# Mutating a minibinder against DhaL

The surface this binder covers on DhaL is made of helices and adjoining loops, and it mixes nonpolar side chains with small polar groups and several arginines. DhaL, here from Pseudomonadota, is the ADP-binding subunit of the PTS-dependent dihydroxyacetone kinase. The 87-residue minibinder meets it mainly through its second, third and fourth helices.

Target sequence: MTVDATQLKDAITRACVGLHAAAPELNALDGRLGDGDLGATLDKCATEVEAALPLMSDTLTDVFRRAALGCANASGSSFGTLLAQALLTAAKQSESAVGLTRGDLVAIIRRVTEVLCARGGAKLGDKTVLDALNAVGEALEAASASDAGNAIACKAIEETLVAFRGRPNRIGRARMFAERSQGQDDPGMVALLRMAQSL

Starting binder: MEKFINAVQAGDLAAAKKLKKELLTEFVKSGAPASKFKYLDTLLEMATGTNQMFRAVEKGEATAKEIEDYRKYLEDSLDRLEEIANQ

Backbone model:
């Protein structure tokens, strides 16, 4: 089974609906240690991406690239920049493809994780969305092809949230207040979970 | 780019965020490398973190540990900017 451009647009639409619904929760979670605006940021990203849907062609690359543009248009925040970079990386990785197999999705996830770690100074283990994304990639690679991909992703993200809940955040501005972050879920991981749950 | 750097240096974070958004849009359209995104992000995040720490110190809410972790954050961020500039 492969994901084509139509299915990718449908998945993006569902993820956007999930982000709209989660925005108050994400703001509250982000407000403990951050600016308190992650939910508002992702709500704006979802709105811009939704506005771009009618403009997207039927190629995977254009779908990812126009989604990245939507995120860039929506916010200058650190998380909005991260989303735009992730989507551009996916666009580049899918240039020759008409459909994405599970192996292709794992490869995209691994490449996104690699690019964001290398340029952002984040490492796996730092308590960021990248830890959850890496766990999704590993779980998808290990799972039976017959298992539902979104259920695999949700379980992987939930397990990552539990594993990191007691740990301090070790990257970005949050590490200035690292001990305050212990016992709290990372808002970026929760955002990823809410998107996966909506697929 | 010059306007963005000037806004960051002036401490006008609202203007810097708006200019960053405009630059990010151009980077997406042109297919700019990830390093340009990271450069903008690092600069704005450093300025934002400095503002957060100043406010915490002014309120008497910053611990000695947190101030030390802020200094380490700044050092790492400056090293990152230097690495990007040498690419």
């Amino acid at each position: 089974m492969t994901v084509d451009a139509t299915q990718l647009k449908d998945a993006i639409t569902r993820a956007c609906v999930g982000l709209h619904a989660a925005a108050p929760e994400l703001n509250a979670l982000d407000g403990r240690l951050g600016d308190g605006d992650l939910g508002a940021t992702l709500d704006k990203c979802a709105t811009e991406v939704e506005a771009a849907l009618p403009l997207m062609s039927d190629t995977l690359t254009d779908v990812f690239r126009r989604a990245a543009l939507g995120c860039a248009n929506a916010s200058g925040s650190s998380f909005g920049t991260l989303l735009a970079q992730a989507l551009l990386t996916a666009a580049k990785q899918s240039e020759s493809a008409v459909g994405l197999t599970r192996g292709d999705l794992v490869a995209i996830i691994r490449r996104v994780t690699e690019v964001l770690c290398a340029r952002g100074g984040a490492k796996l283990g730092d308590k960021t969305v990248l830890d959850a994304l890496n766990a999704v990639g590993e779980a998808l690679e290990a799972a039976s092809a017959s298992d539902a991909g979104n259920a695999i992703a949700c379980k992987a993200i939930e397990e990552t949230l539990v594993a990191f809940r007691g740990r301090p955040n070790r990257i970005g501005r949050a590490r200035m207040f690292a001990e305050r972050s212990q016992g709290q879920d990372d808002p970026g991981m929760v955002a990823l979970l809410r998107m996966a749950q909506s697929l | 780019m010059e306007k963005f750097i000037n806004a960051v240096q002036a401490g006008d974070l609202a203007a810097a965020k708006k200019l960053k958004k405009e630059l990010l849009t151009e980077f997406v359209k042109s297919g700019a490398p990830a390093s340009k995104f990271k450069y903008l992000d690092t600069l704005l995040e450093m300025a934002t973190g400095t503002n957060q720490m100043f406010r915490a110190v002014e309120k008497g809410e910053a611990t000695a540990k947190e101030i030390e972790d802020y200094r380490k954050y700044l050092e790492d961020s400056l090293d990152r900017l230097e690495e990007i500039a040498n690419q």

Every structure, and every gain, loss or tie in binding, is computed rather than measured. Each design is made from the baseline, meaning the best binder so far, and compared with it. All mutations are in the binder.

Design 1. Gly49Glu adds an acidic side chain to helix 3, where the glycine only grazes the target's Arg173 and Met176. Once it is made, the binder is predicted to grip more loosely than the baseline does. The variant has no reliable bound arrangement to inspect, but there may be too little room for glutamate here. Gly49 stays.

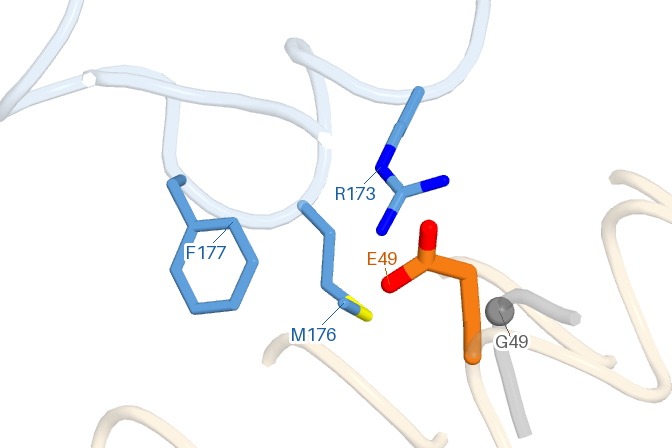
Gly49Glu near target Arg173, Met176 and Phe177, with the old residue in gray, the new one in orange and the target's residues in blue. Dashes in these pictures mark polar contacts in a single prediction; some don't hold up in repeat predictions, and the text doesn't count them.

Design 2. Phe37Lys replaces a helix 3 ring that rests against the target's Thr81, Gln85 and Leu88. Benchmarked against the baseline, the variant ranks lower for predicted binding. Its placement on the target is uncertain. A flexible, charged lysine is probably a poor substitute for a broad nonpolar face on this patch, and Phe37 is kept.

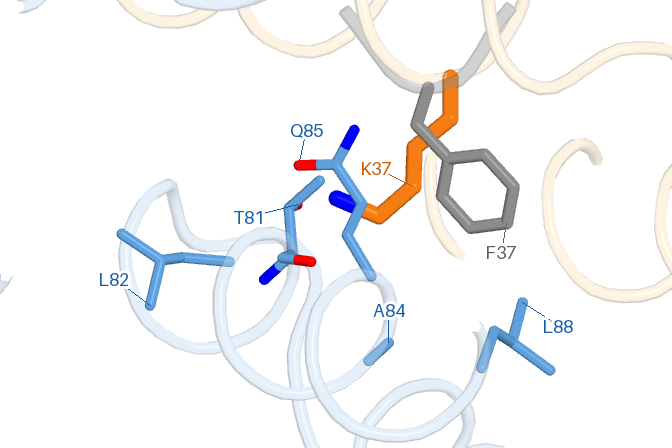
Phe37Lys, laid onto the earlier design's pose, with target Thr81, Gln85 and Leu88.

Design 3. Glu45Ser shortens a helix 3 residue that touches the target's Ser78 and forms a salt bridge, a pairing of opposite charges, with its Arg173. With serine in place, the binder is expected to bind worse than the baseline. The new contacts cannot be assigned, but serine lacks the charge and reach of glutamate, so losing the bridge is a likely cause. Glu45 remains.

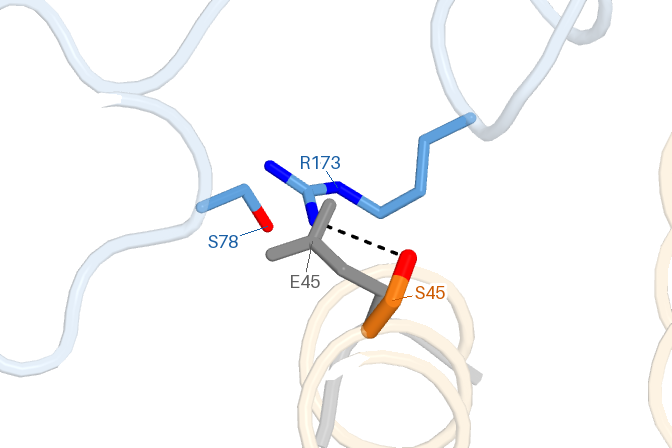
Glu45Ser beside target Ser78 and Arg173.

Design 4. Ser35Gln lengthens a helix 3 residue that makes no consistent contact with the target. The modeled complex suggests that binding is about the same as the baseline's. Glutamine finds no lasting partner either, which probably explains the tie. The mutation is not carried forward.

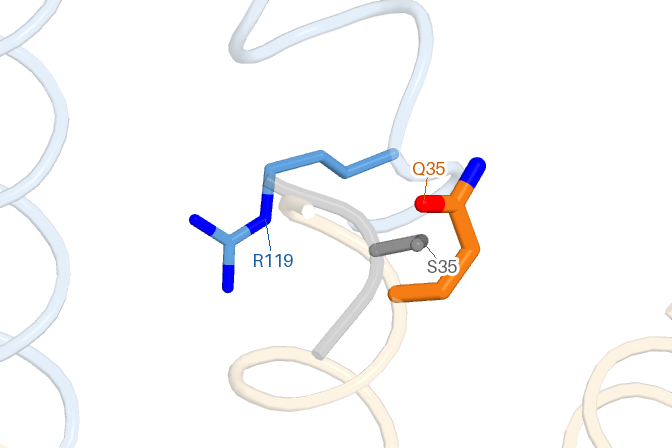
Ser35Gln shown with target Arg119.

Design 5. Asp41Ser alters a helix 3 residue that lies against the target's Ser78 and hydrogen-bonds to it. After this mutation, the predicted grip is looser than the baseline's. No dependable picture of the complex emerges. Serine can also form hydrogen bonds, but it may lack the length or negative charge that suits this spot. Asp41 is retained.

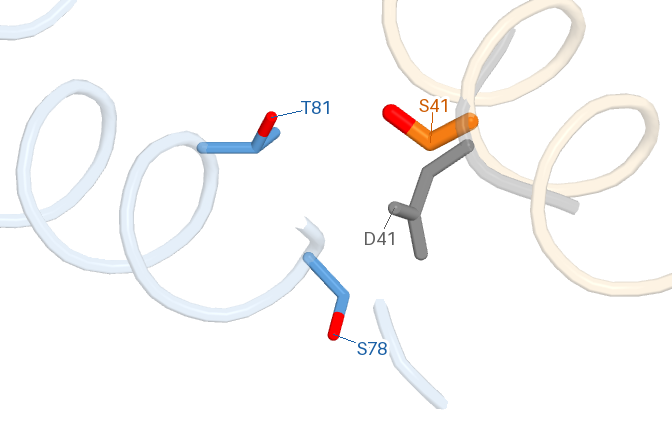
Asp41Ser with target Ser78 and Thr81.

Design 6. Gln52Lys puts a positive charge on helix 3, where glutamine hydrogen-bonds to the target's Arg173. Set against the baseline, the variant ranks lower for computed binding. Its bound geometry is unresolved, though chemistry suggests a reason: lysine cannot accept a hydrogen bond from arginine and would tend to repel it. Gln52 stays.

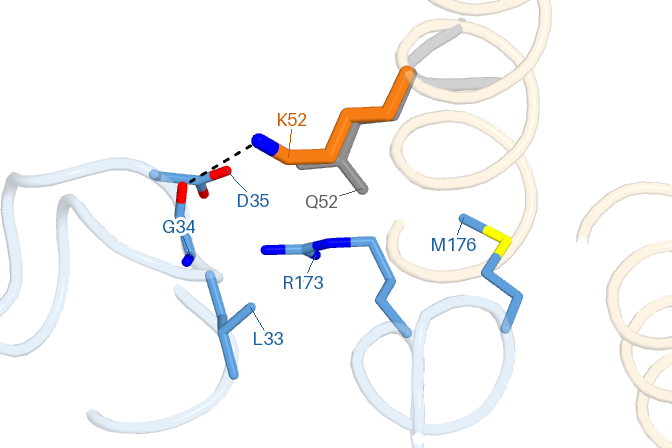
Gln52Lys among target Leu33, Asp35, Arg173 and Met176.

Design 7. Gln87Glu makes the binder's last residue acidic, at a position with no regular target contact. With glutamate there, the binder is expected to bind about as well as the baseline. The new residue also stays unengaged. Elsewhere, the hydrogen bond to target Ser78 passes from the binder's Asp41 to its Glu45, an exchange that may roughly cancel out. The baseline is unchanged.

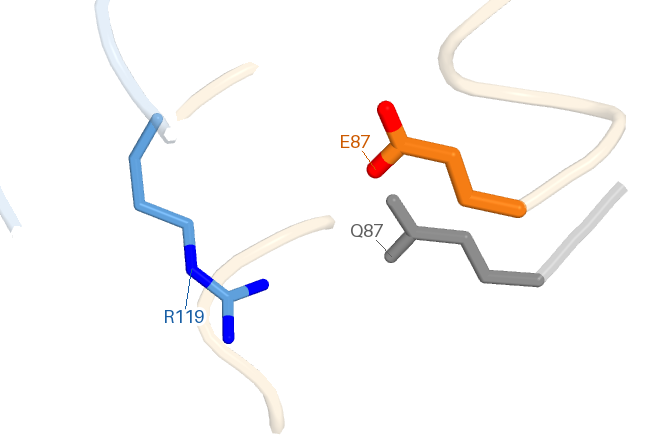
Gln87Glu shown with target Arg119.

Design 8. Thr48Lys places a long, basic side chain on helix 3, where threonine leans on the target's Arg173. The modeled complex suggests that this tightens binding relative to the baseline. Lysine still lies along Arg173 and also forms a salt bridge with target Asp35, which apparently outweighs having two positive charges close together. The binder's Gln52 gains contact with target Phe177, while its Glu45 loses some packing against Arg173. This design becomes the baseline.

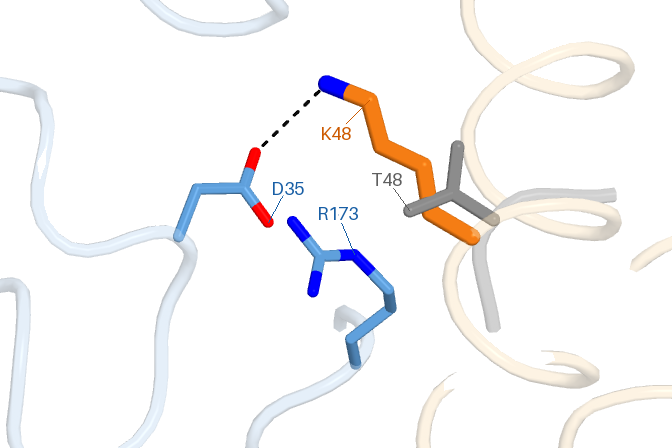
Thr48Lys with target Asp35 and Arg173.

Design 9. Lys21Glu and Lys48Val are made together. On helix 2, Lys21 touches the target's Asn73 and Ser75 and hydrogen-bonds to the Asn73 backbone, while Lys48 bridges to target Asp35 and lies along Arg173. Once both are replaced, the binder is predicted to grip far more loosely than the baseline does. It cannot be placed on the target with confidence. Valine cannot keep the salt bridge, and glutamate cannot donate a hydrogen bond to a backbone oxygen, so either mutation or both could be responsible. Neither is kept.

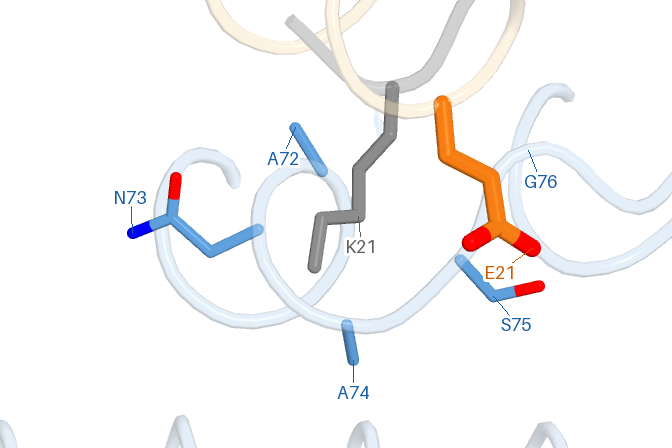
Lys21Glu beside the target stretch from Ala72 to Gly76.

Design 10. Asp76Gln neutralizes a helix 4 residue that forms a salt bridge with the target's Arg175. Compared with the baseline, the variant ranks lower for predicted binding. Glutamine only brushes target Ile171 and Arg175, and a new contact between binder Lys65 and target Glu179 does not appear to make up for the missing charge pair. Asp76 remains.

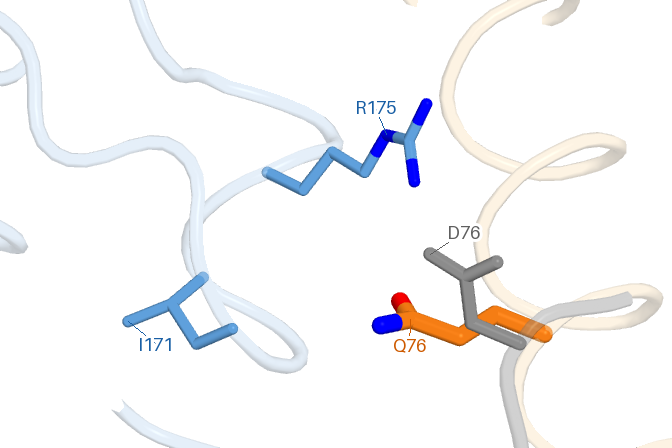
Asp76Gln with target Ile171 and Arg175.

Design 11. Tyr73Leu removes a helix 4 ring that spreads across the target's Gly172, Arg173, Arg175 and Met176. With leucine in place, the binder is expected to bind far worse than the baseline. There is no trustworthy model of the new contacts. Nonpolar character alone seems insufficient, perhaps because a smaller, branched side chain cannot cover the same surface as a flat ring. Tyr73 is kept.

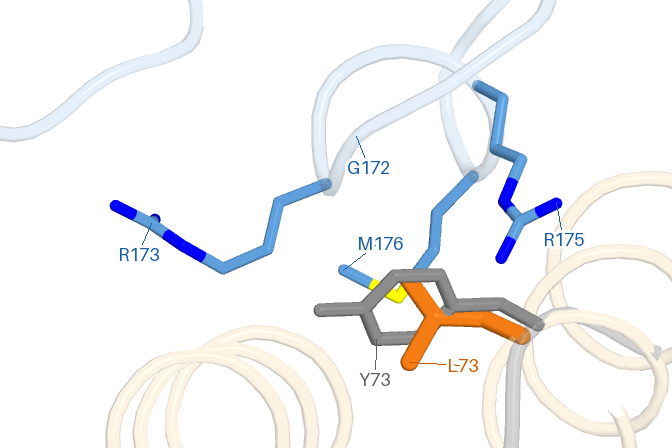
Tyr73Leu with target Gly172, Arg173, Arg175 and Met176.

Design 12. Glu66Gln takes the charge off a helix 4 residue that touches the target's Phe177 and pairs with its Arg180. The modeled complex suggests looser binding than the baseline's. Glutamine keeps the Phe177 contact but loses the salt bridge. Other contacts also shift, with binder Gln52 letting go of target Leu33 and Phe177. Since glutamate and glutamine are so alike in shape, charge is the likeliest explanation. Glu66 stays.

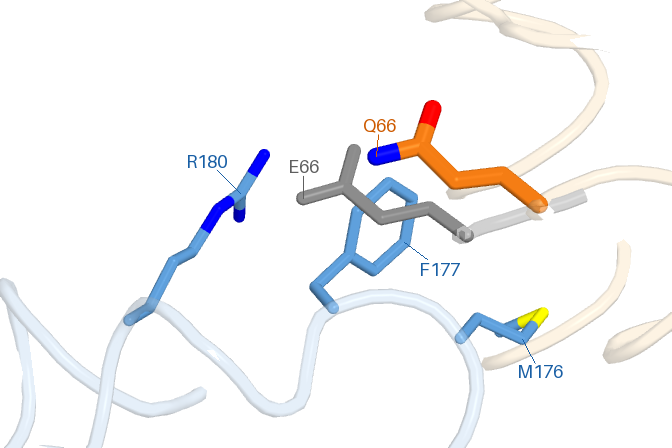
Glu66Gln near target Met176, Phe177 and Arg180.

Design 13. Lys72Glu reverses the charge of a helix 4 residue in only marginal contact with the target's Arg175. Once it is made, the binder is predicted to grip far more tightly than the baseline does. Glutamate's contact with Arg175 is just as marginal, so direct contacts do not explain the gain. Charges act at a distance, however, and repulsion from this arginine-rich region may have turned into attraction. The mutation joins Thr48Lys in the baseline.

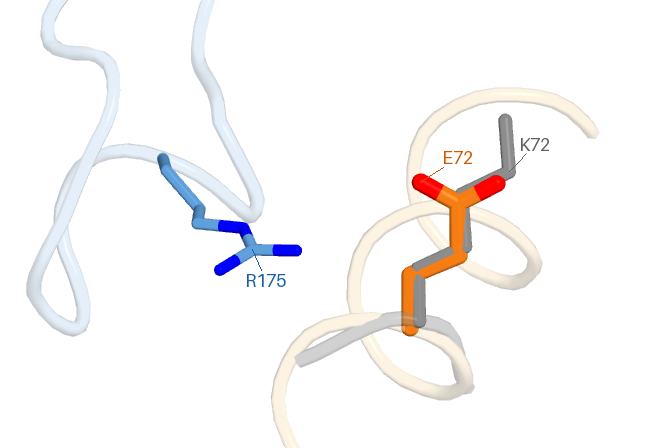
Lys72Glu shown with target Arg175.

Design 14. Lys20Leu replaces a helix 2 lysine that sits against the target's Thr81 and hydrogen-bonds to both that residue and the Ser75 backbone. Benchmarked against the baseline, the variant ranks far lower for computed binding. How it would sit on the target is unclear. Leucine's side chain cannot donate hydrogen bonds, so it probably leaves these polar groups without a partner. Lys20 is retained.

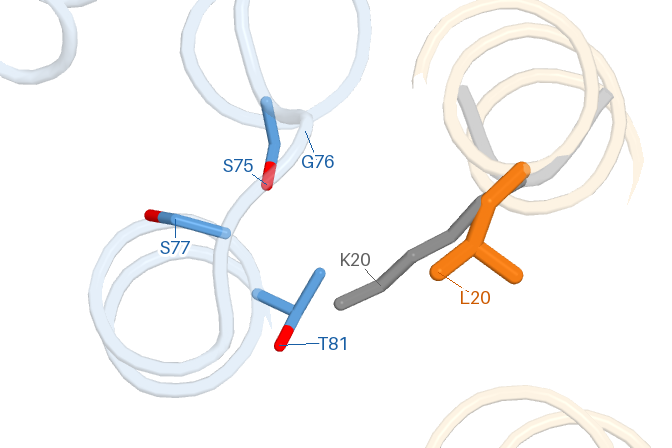
Lys20Leu with target Ser75, Gly76, Ser77 and Thr81.

Design 15. Thr25Leu enlarges a helix 2 residue that, in the baseline, only skims the target's Leu69, Ala72 and Asn73. With this mutation, the binder is expected to bind worse than the baseline. Leucine does settle against Ala72 and Asn73, so the contacts give no clear reason for the loss. Covering a polar asparagine with a nonpolar group may cost more than the packing returns. Thr25 stays.

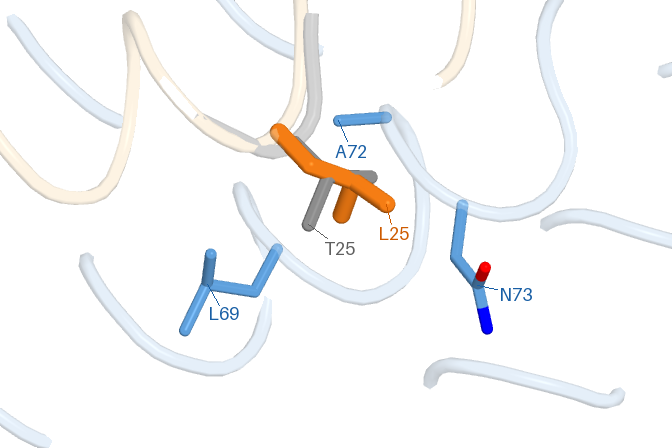
Thr25Leu beside target Leu69, Ala72 and Asn73.

Design 16. Gly31Tyr puts a large ring in the loop between helices 2 and 3, where the glycine backbone hydrogen-bonds to the target's Lys92. The modeled complex suggests that this greatly loosens binding relative to the baseline. Tyrosine meets target Arg65 and Lys92, but binder Ala34 loses its backbone hydrogen bond to target Gln85, and binder Lys38 parts from target Gly120. The loop may need glycine's small size or flexibility to seat the next helix. Gly31 is kept.

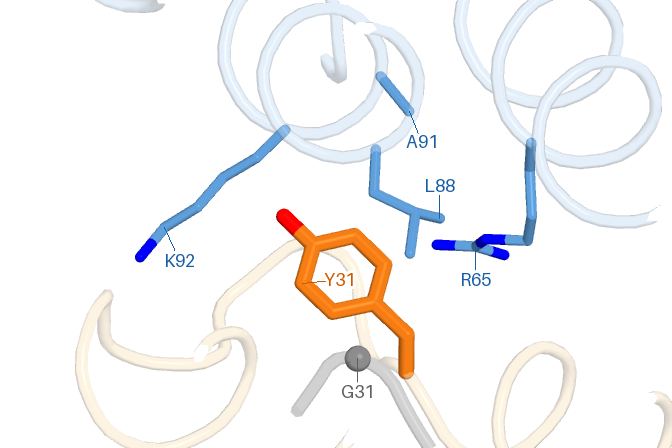
Gly31Tyr among target Arg65, Leu88, Ala91 and Lys92.

Design 17. Lys21Ser and Asp69Asn change helices 2 and 4 together. Lys21 touches the target's Asn73 and lies near its positively charged Lys44, while Asp69 rests on target Met176. Once both mutations are made, the predicted grip is tighter than the baseline's. Ser21 hydrogen-bonds to the target backbone at Ala72 and Asn73. Asn69 stays against Met176 and hydrogen-bonds to that residue's backbone and to target Glu179. Elsewhere, binder Gln52 gains contact with Met176, and binder Ala34 loses its bond to target Gln85. Each mutation may trade a like-charge repulsion for hydrogen bonding, but their contributions cannot be separated. Both are carried forward.

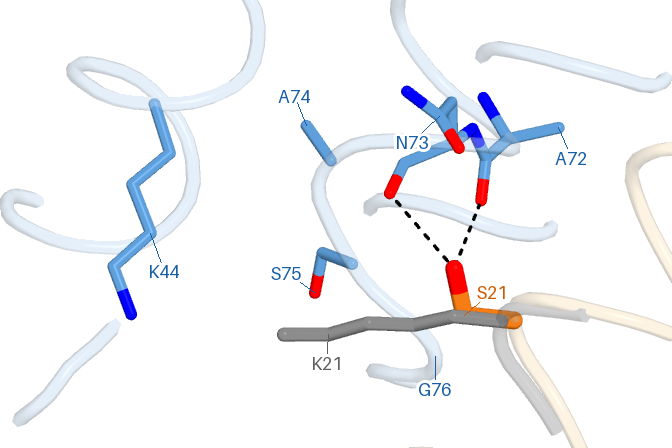
Lys21Ser with target Lys44 and the stretch from Ala72 to Gly76.

Design 17 is the best overall. It carries Lys21Ser, Thr48Lys, Asp69Asn and Lys72Glu, ranks far above the starting binder for predicted binding, and has a confidently modeled interface.

Final binder: MEKFINAVQAGDLAAAKKLKSELLTEFVKSGAPASKFKYLDTLLEMAKGTNQMFRAVEKGEATAKEIENYREYLEDSLDRLEEIANQ

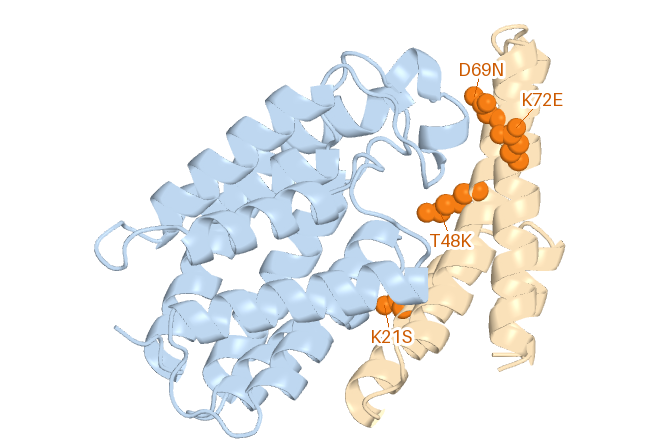
The whole final complex, with the target in pale blue, the binder in pale orange and the side chains that differ from the start as orange spheres.

Against this face of DhaL, the predictions favor a binder with aromatic anchors: Phe37 on the target patch around Leu88, and Tyr73 across the target segment from Gly172 to Met176. They also favor acidic side chains facing the target's arginines, with Glu45 at Arg173, Glu66 at Arg180, Asp76 at Arg175 and Glu72 nearby. Charge is best matched locally, since binder position 48 prefers a lysine that can reach target Asp35.

The favored hydrogen-bonding residues on the binder are Lys20, which reaches the target's Thr81 and neighboring loop backbone, Asp41 near target Ser78, and a neutral Gln52 beside target Arg173. The binder's Ser21 and Asn69 are supported only as a pair, and its positions 35 and 87 are indifferent to the mutations tried.

The predictions argue against giving up the binder's aromatic anchors, neutralizing its salt bridges, placing lysine at 52, or putting leucine at the polar positions 20 and 25. They also favor leaving glycine at 31 and 49, where the larger side chains tried both lower computed binding.